Side-chain swaps in a minibinder against a bacterial CENP-V/GFA protein

The target is a bacterial CENP-V/GFA domain-containing protein, possibly a single domain of it. Its binding site combines aromatic and methionine side chains with loops rich in glycine and charged residues.

Target sequence: MNWNTTCHCGAVSVRLAKAPEEIAECNCSLCFSHGILWSYMSPRDVVIEGATRTYNRADRENPNSDLHFCATCGCTTHWSATAGLIERMGGEVDMMGVNMRLFDPAQLSGLKLSFPDGRGWSGEGPWGYAREHEVMR

The starting minibinder, 63 residues long: GKALERKRIKIIKKYLLEHGFSKKYAEDAYKKMMELLETDPEALRRFKQEILKRIVHFPGKNN

Backbone model:
């Protein structure tokens, strides 16, 4: 199965060298407000081409990630580690996130879906929230 | 090599302790990463990715 897609307008292309293992719906305010579905992988397995702009978490003093979006249509494409995160992790971060919303929903069928609790996690213990059949309060 | 990776694992533990993760989480993560370094380097890579997911999404001290 080919894992190639574009943003809505076609200006930014995304190619994955490996099938994603699972999809994550994080509930933190950034991810929720953008409606993002993440797949996490090594940057060496992802090719992004086309013009993106970035949002460097204005609500944080030392942000760990840049959120990329198509410069033309605004679709979120991926996040990448900031230079600050790379430094704080000892010079290497072998992870990025790809917005799986850009792929055909039928192609995502059957992939494991996880629910990282970015909003409410205590800093220890289980890392998930319960999904319900209604808008969570 | 392994010497460099042990240094990186210590840096990760320090980060967790300084950024709102519990002492228990940071100590358990450190022990697991050191174990995997010796037994299964591919599993170490995957485990480090799980920690990075939390670092990116958990608000910690910087909210």
């Amino acid at each position: 199965m080919n894992w190639n897609t574009t943003c809505h307008c076609g200006a930014v292309s995304v190619r994955l060298a490996k099938a994603p293992e699972e999809i994550a719906e994080c509930n933190c305010s950034l991810c929720f407000s953008h409606g993002i579905l993440w797949s996490y992988m090594s940057p060496r397995d992802v090719v992004i081409e086309g013009a993106t702009r970035t949002y460097n978490r204005a609500d944080r003093e030392n942000p760990n990630s840049d959120l990329h979006f198509c410069a033309t249509c605004g679709c979120t494409t991926h996040w990448s580690a900031t230079a600050g995160l790379i430094e704080r992790m000892g010079g290497e971060v072998d992870m990025m996130g790809v917005n799986m919303r850009l792929f055909d929903p039928a192609q995502l069928s059957g992939l494991k879906l996880s629910f990282p609790d970015g909003r409410g996690w205590s800093g220890e213990g289980p890392w998930g929230y319960a999904r319900e059949h209604e808008v969570m309060r | 090599g392994k010497a460099l990776e042990r240094k990186r694992i210590k840096i990760i533990k320090k980060y967790l302790l300084e950024h709102g993760f519990s002492k228990k989480y940071a100590e358990d993560a450190y022990k697991k990463m050191m174990e995997l370094l010796e037994t299964d380097p591919e599993a170490l890579r995957r485990f480090k990715q799980e920690i990075l997911k939390r670092i990116v999404h958990f608000p910690g001290k910087n909210n």

All structures and changes in binding described here are computed, and none is confirmed by measurement. Each mutant is built on and compared with the current lead, the best design so far.

What does Pro59Trp do in the binder's tail loop? Predicted affinity stays about the same. Proline only grazes target Arg60 and Gly118, whereas tryptophan lies against Arg57, Arg60 and Pro63. The added contact brings no clear benefit, and the swap is not kept.

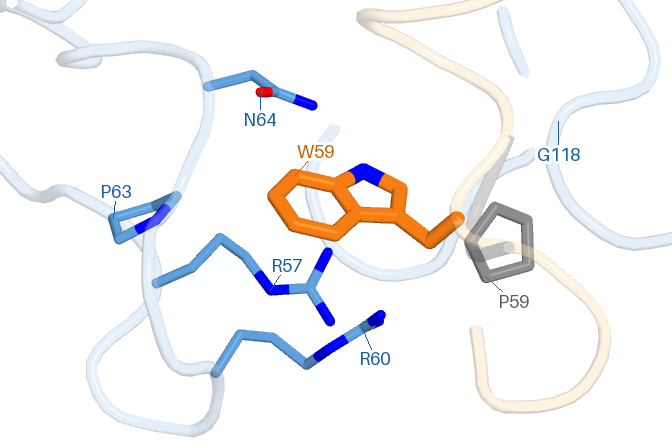
Pro59Trp, with the old side chain gray, the new one orange, and target residues including Arg57, Arg60 and Pro63 blue. Only one of the repeated predictions is pictured each time, with dashes for its possible hydrogen bonds; the description keeps to bonds found in a majority of the models.

How does Val56Phe fare in the binder's third helix? Computed binding holds level, so valine stays. Phenylalanine keeps valine's contact with target Trp79 and also reaches Ser65, Ala81, Leu85 and Met95. Binder Ile11 and Leu52 lose touch with target Gly90 and Met89, respectively, which may offset the gain.

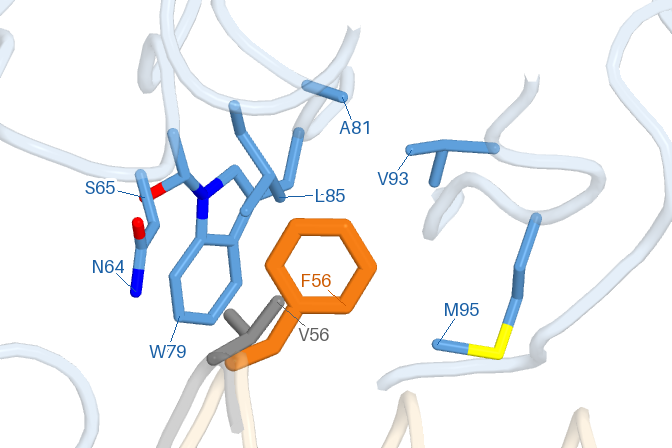
Val56Phe among target Ser65, Trp79, Ala81, Leu85 and Met95.

What follows from Leu52Glu, in the same helix? The mutant is comparable by the score and is set aside. Leucine rests on target Met89, Val93 and Met95. Glutamate retains only Val93 of these but hydrogen-bonds to the Asp94 backbone. The binder also shifts on the target, so the tie may reflect several compensating changes.

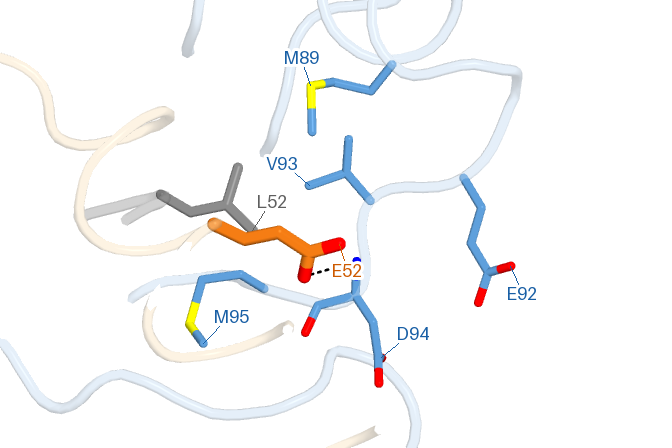
Leu52Glu beside target Met89, Val93, Asp94 and Met95.

What happens when Arg8Asn and Ile12Phe in the first helix join Gln49Met and Arg54Met in the third? Predicted affinity decreases, and all four are dropped. Binder positions 12, 49 and 54 keep their partners, but Asn8, short and neutral, loses arginine's salt bridge to target Glu92. Binder Ile55 also leaves target Met89. The missing charge pair is a plausible cause, though this mutant cannot isolate it.

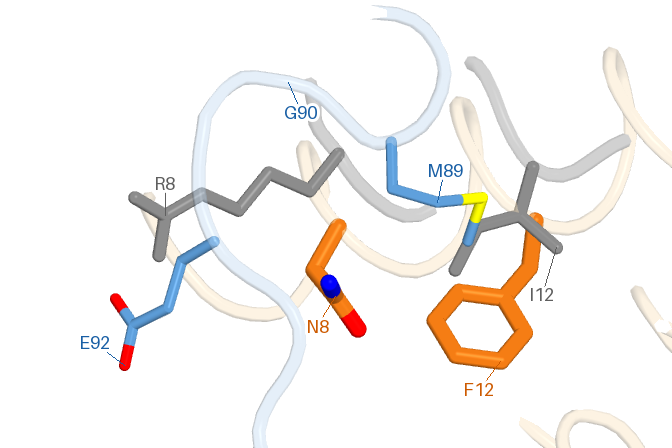
Arg8Asn and Ile12Phe near target Met89, Gly90 and Glu92.

Does Asn63Leu, at the binder's very end, change anything? Computed binding hardly moves, and the current lead stands. Asparagine skims target Asp59 and Arg60, and leucine skims only Arg60, apparently finding little hydrophobic surface to use.

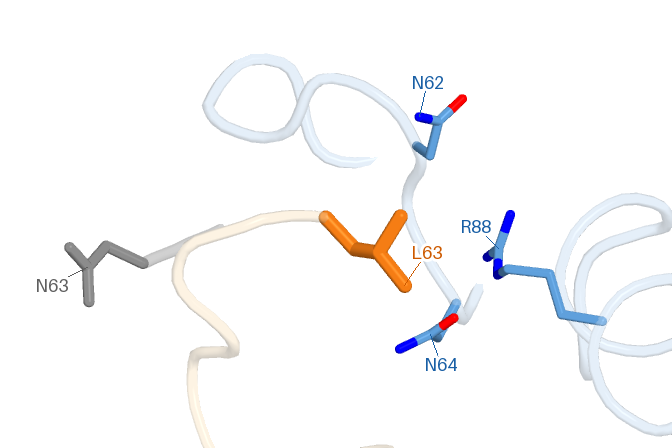
Asn63Leu, with the old binder laid onto the new pose, near target Asn62, Asn64 and Arg88.

What about Lys53Met in the third helix? Predicted affinity is essentially unchanged, so lysine remains. Both side chains lie on target Tyr40 and Met95, and methionine adds Trp127. This suggests that lysine's hydrocarbon stem already supplies much of the useful packing.

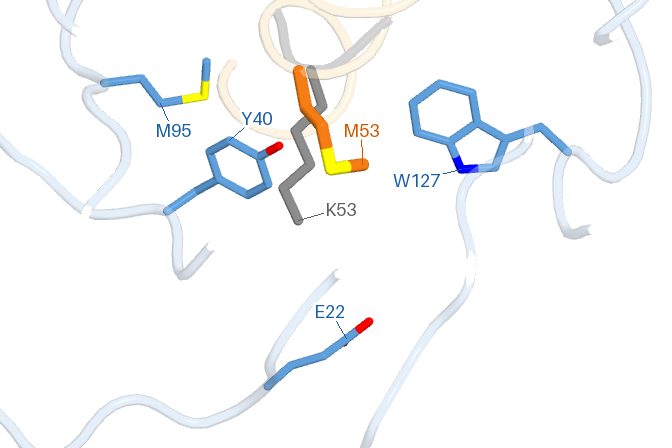
Lys53Met with target Glu22, Tyr40, Met95 and Trp127.

How does the binder respond to Arg8Met in its first helix plus Phe21Val, Phe58Val and Pro59Thr in its loops? The modelled interface deteriorates, and the set is discarded. Met8 touches target Gly90 but cannot form the Glu92 salt bridge. Val21 only brushes target Trp121, where phenylalanine sat against it. Val58 still reaches that tryptophan, and the Thr59 backbone gains a hydrogen bond to target Arg60. The lost charge and aromatic surface may both matter.

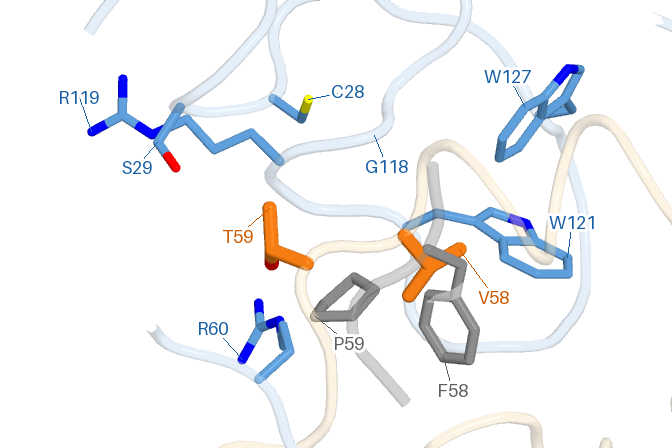
Phe58Val and Pro59Thr near target Arg60, Gly118, Trp121 and Trp127.

What comes of Asn62Asp in the binder's tail? The score shows no real difference, and the swap is left behind. The original asparagine has no stable partner, while aspartate touches the target's own Asn62 and forms a backbone-to-backbone hydrogen bond with target Asn64. The contacts do not explain why this fails to help.

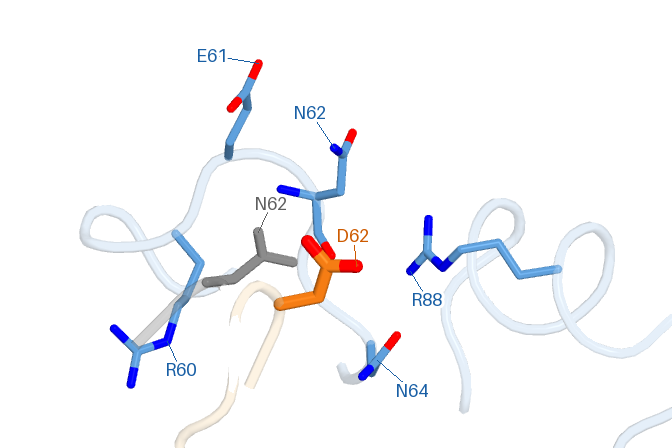
Binder Asn62Asp beside target Arg60, Asn62 and Asn64.

What is the effect of Val56Ala in the third helix? Computed binding is about level, and valine is retained. Even alanine reaches target Trp79. Together with the phenylalanine result, this suggests that the position accepts nonpolar side chains of quite different sizes.

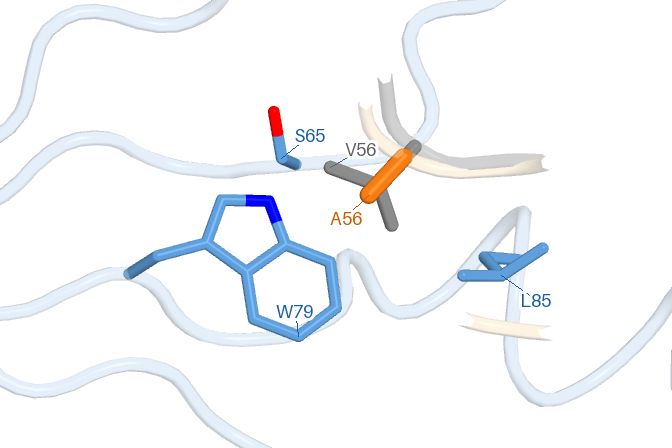
Val56Ala with target Ser65, Trp79 and Leu85.

How does Lys24Glu, a charge reversal in the second helix, turn out? Predicted affinity remains similar, so the current lead continues. Lysine makes only glancing contact with target Glu124, and glutamate puts a like charge near it. Water may screen the repulsion at this edge of the interface.

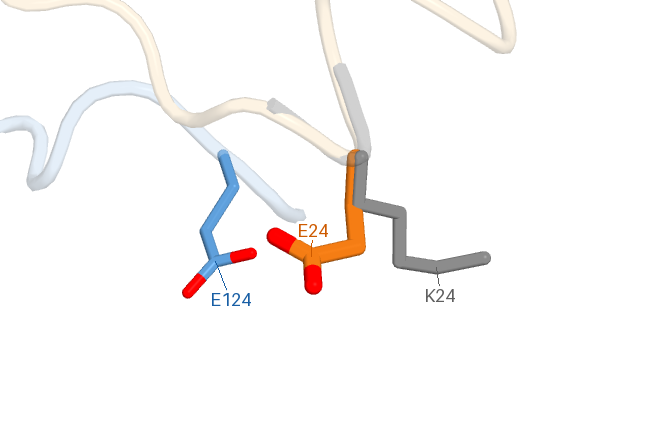
Lys24Glu next to target Glu124.

What does Gln49Trp do in the third helix? Predicted affinity increases, and this mutant becomes the current lead. Glutamine touches target Met95, while tryptophan spreads across Tyr40, Met41 and Met95. Its broad ring probably suits this aromatic and sulfur-containing strand surface. The gain comes even though binder Arg8 and Leu52 lose packing against target Glu92 and Met89, respectively.

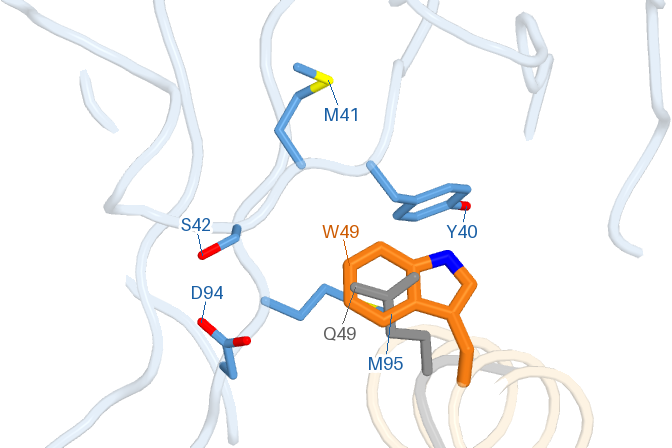
Gln49Trp with target Tyr40, Met41, Ser42, Asp94 and Met95.

And Gly60Lys, in the binder's tail? Computed binding goes up, and the swap is carried forward alongside Trp49. Glycine has no lasting contact, but lysine lies against target Arg60. Both are positive, so any benefit there presumably comes from packing their long stems. Binder Pro59 also settles onto target Gly118 and Arg119, and binder Lys53 reaches target Trp127. Replacing a flexible glycine may help position the tail.

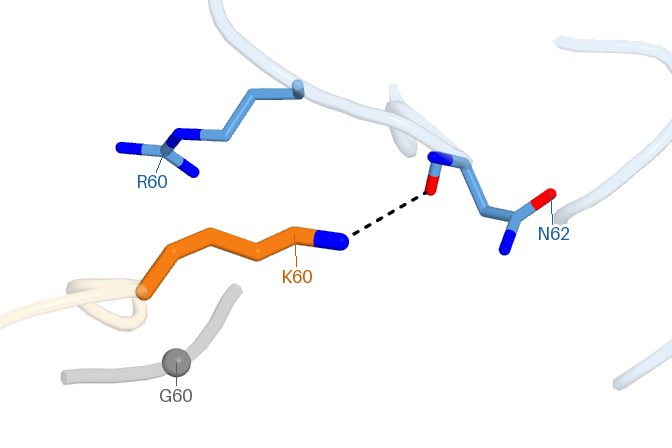
Binder Gly60Lys beside target Arg60 and Asn62.

What results from Lys53Arg, Arg54His, His57Asn and Phe58Tyr, where the third helix runs into the tail? The mutant is inferior by the score and is not kept. Binder positions 54 and 58 hold their partners, but Arg53 lacks the salt bridge to target Glu22 and the Trp127 contact that lysine now makes. Binder His57 nestles among target Cys26, Tyr40, Pro116 and Trp127 and hydrogen-bonds to Tyr40, whereas Asn57 offers only a backbone hydrogen bond to target Arg60. Vacating that niche seems costly, but with four swaps and a shifted pose the cause is uncertain.

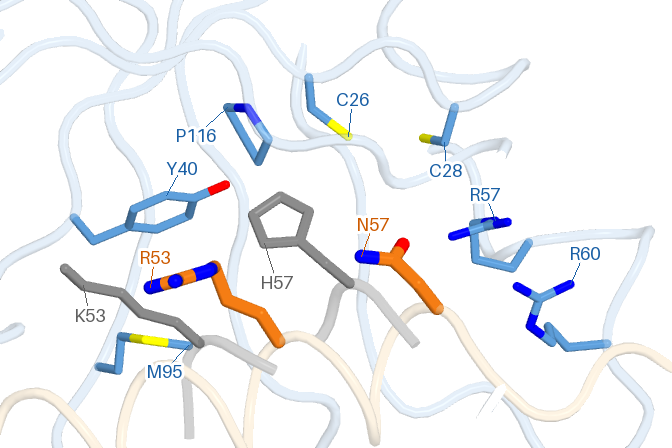
His57Asn and Lys53Arg among target Cys26, Tyr40, Arg60, Met95 and Pro116.

What happens with Ile11Lys in the first helix, Leu52Tyr in the third, and Pro59Glu and Lys61Leu in the tail? The modelled interface improves, and all four enter the current lead. Lys11 gives up isoleucine's packing on target Met89. Tyr52 covers that methionine, keeps leucine's contacts with target Val93 and Met95, and hydrogen-bonds to the Glu92 backbone.

In the tail, proline's packing along target Gly118 to Trp121 gives way to hydrogen bonds from Glu59 to target Ser29, Arg60 and Gly118. Unlike proline, glutamate has both a carboxylate and a backbone NH to offer. The Leu61 backbone also bonds to target Arg60, where lysine had no steady partner. These polar contacts plausibly help, but no single swap can take the credit.

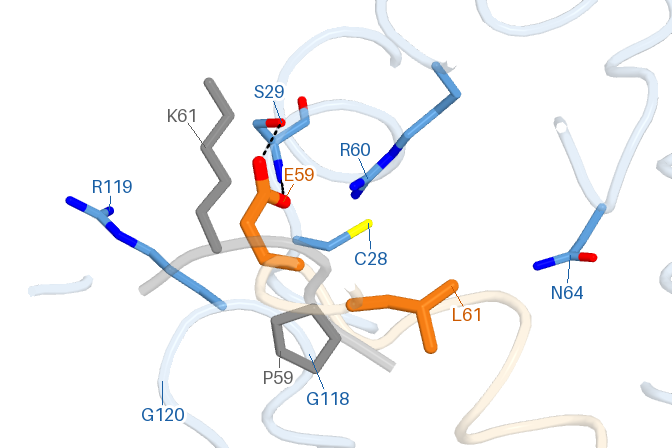
Pro59Glu and Lys61Leu near target Ser29, Arg60, Gly118 and Arg119.

How does Ser22Gly fare in the loop after the first helix? Computed binding is much the same, and serine stays. Glycine loses the hydrogen bond and packing with target Glu124 but preserves the backbone bond to Gly123, so the side chain appears dispensable.

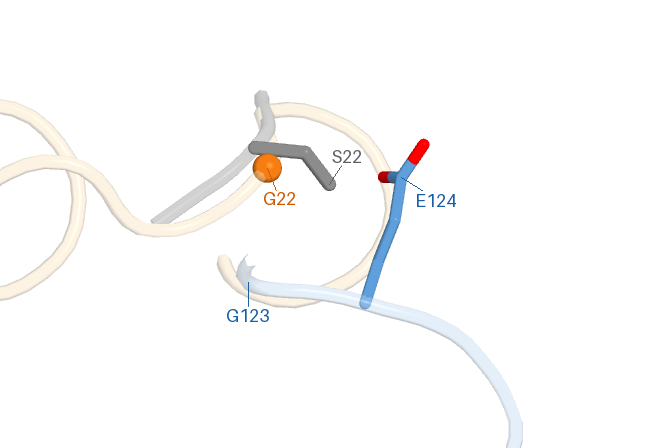
Ser22Gly beside target Gly123 and Glu124.

What follows from Lys11Gln in the first helix? The mutant roughly ties with the current lead by the score and is not adopted. Either side chain only skirts target Glu87, Arg88 and Gly90, which probably leaves little to gain or lose.

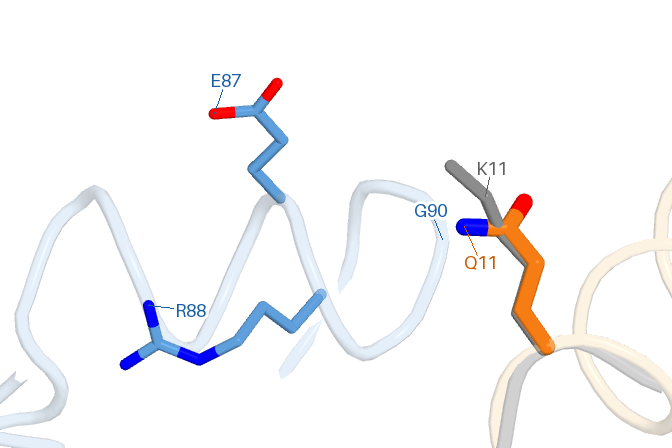
Lys11Gln near target Glu87, Arg88 and Gly90.

What does Asn63Asp do at the tip of the tail? Predicted affinity shows no clear change, and asparagine remains. In the current lead it hydrogen-bonds to target Arg60 and to the backbones of target Glu61 and Asn62, while aspartate engages only Glu61. Bonds at a chain end may be too fleeting to contribute much.

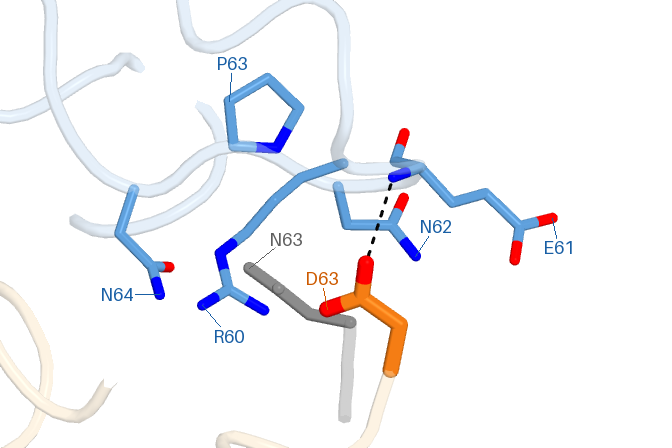
Asn63Asp along the target loop from Arg60 to Asn64.

What comes of Tyr15Asp in the first helix? Computed binding goes down, so tyrosine is kept. Tyrosine lies against target Arg88 and Met89 and hydrogen-bonds to Asn64. Aspartate still touches the first two and even forms a salt bridge with Arg88, but loses the Asn64 bond. The new charge pair apparently cannot replace the ring's reach and surface.

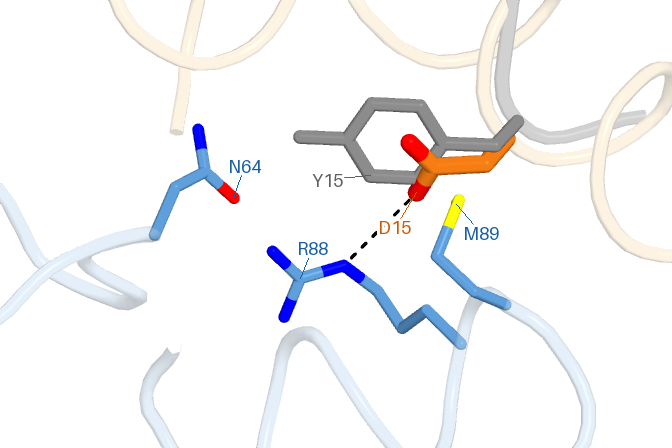
Tyr15Asp with target Asn64, Arg88 and Met89.

The best design overall carries Ile11Lys, Gln49Trp, Leu52Tyr, Pro59Glu, Gly60Lys and Lys61Leu. It is far superior to the start by the score, and its interface is predicted with confidence.

Final sequence: GKALERKRIKKIKKYLLEHGFSKKYAEDAYKKMMELLETDPEALRRFKWEIYKRIVHFEKLNN

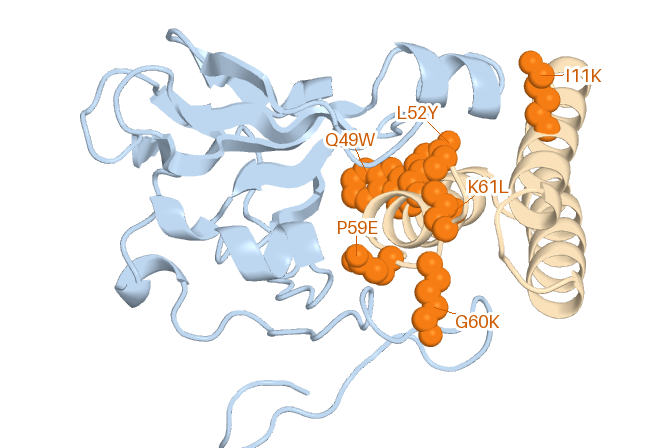
The whole final complex, with the target pale blue, the binder pale orange, and side chains that differ from the start as orange spheres.

The predictions favor aromatic side chains against this target's methionine-rich surface. Single swaps support tryptophan at binder position 49, over target Tyr40, Met41 and Met95, and tyrosine at 15, reaching target Asn64. They also favor lysine over glycine at binder position 60. Tyr52 and a hydrogen-bonding tail with Glu59 and Leu61 are favored as part of a group, their separate shares unknown.

On less direct evidence, the predictions favor keeping binder His57 against target Tyr40, binder Phe21 and Phe58 against target Trp121, and the positive Arg8 and Lys53 opposite target Glu92 and Glu22. Binder positions 11, 22, 24, 56, 62 and 63 tolerate the swaps tried. The models argue against aspartate at 15 and against combinations that strip away these rings or salt bridges, and they do not reward added contact in every position.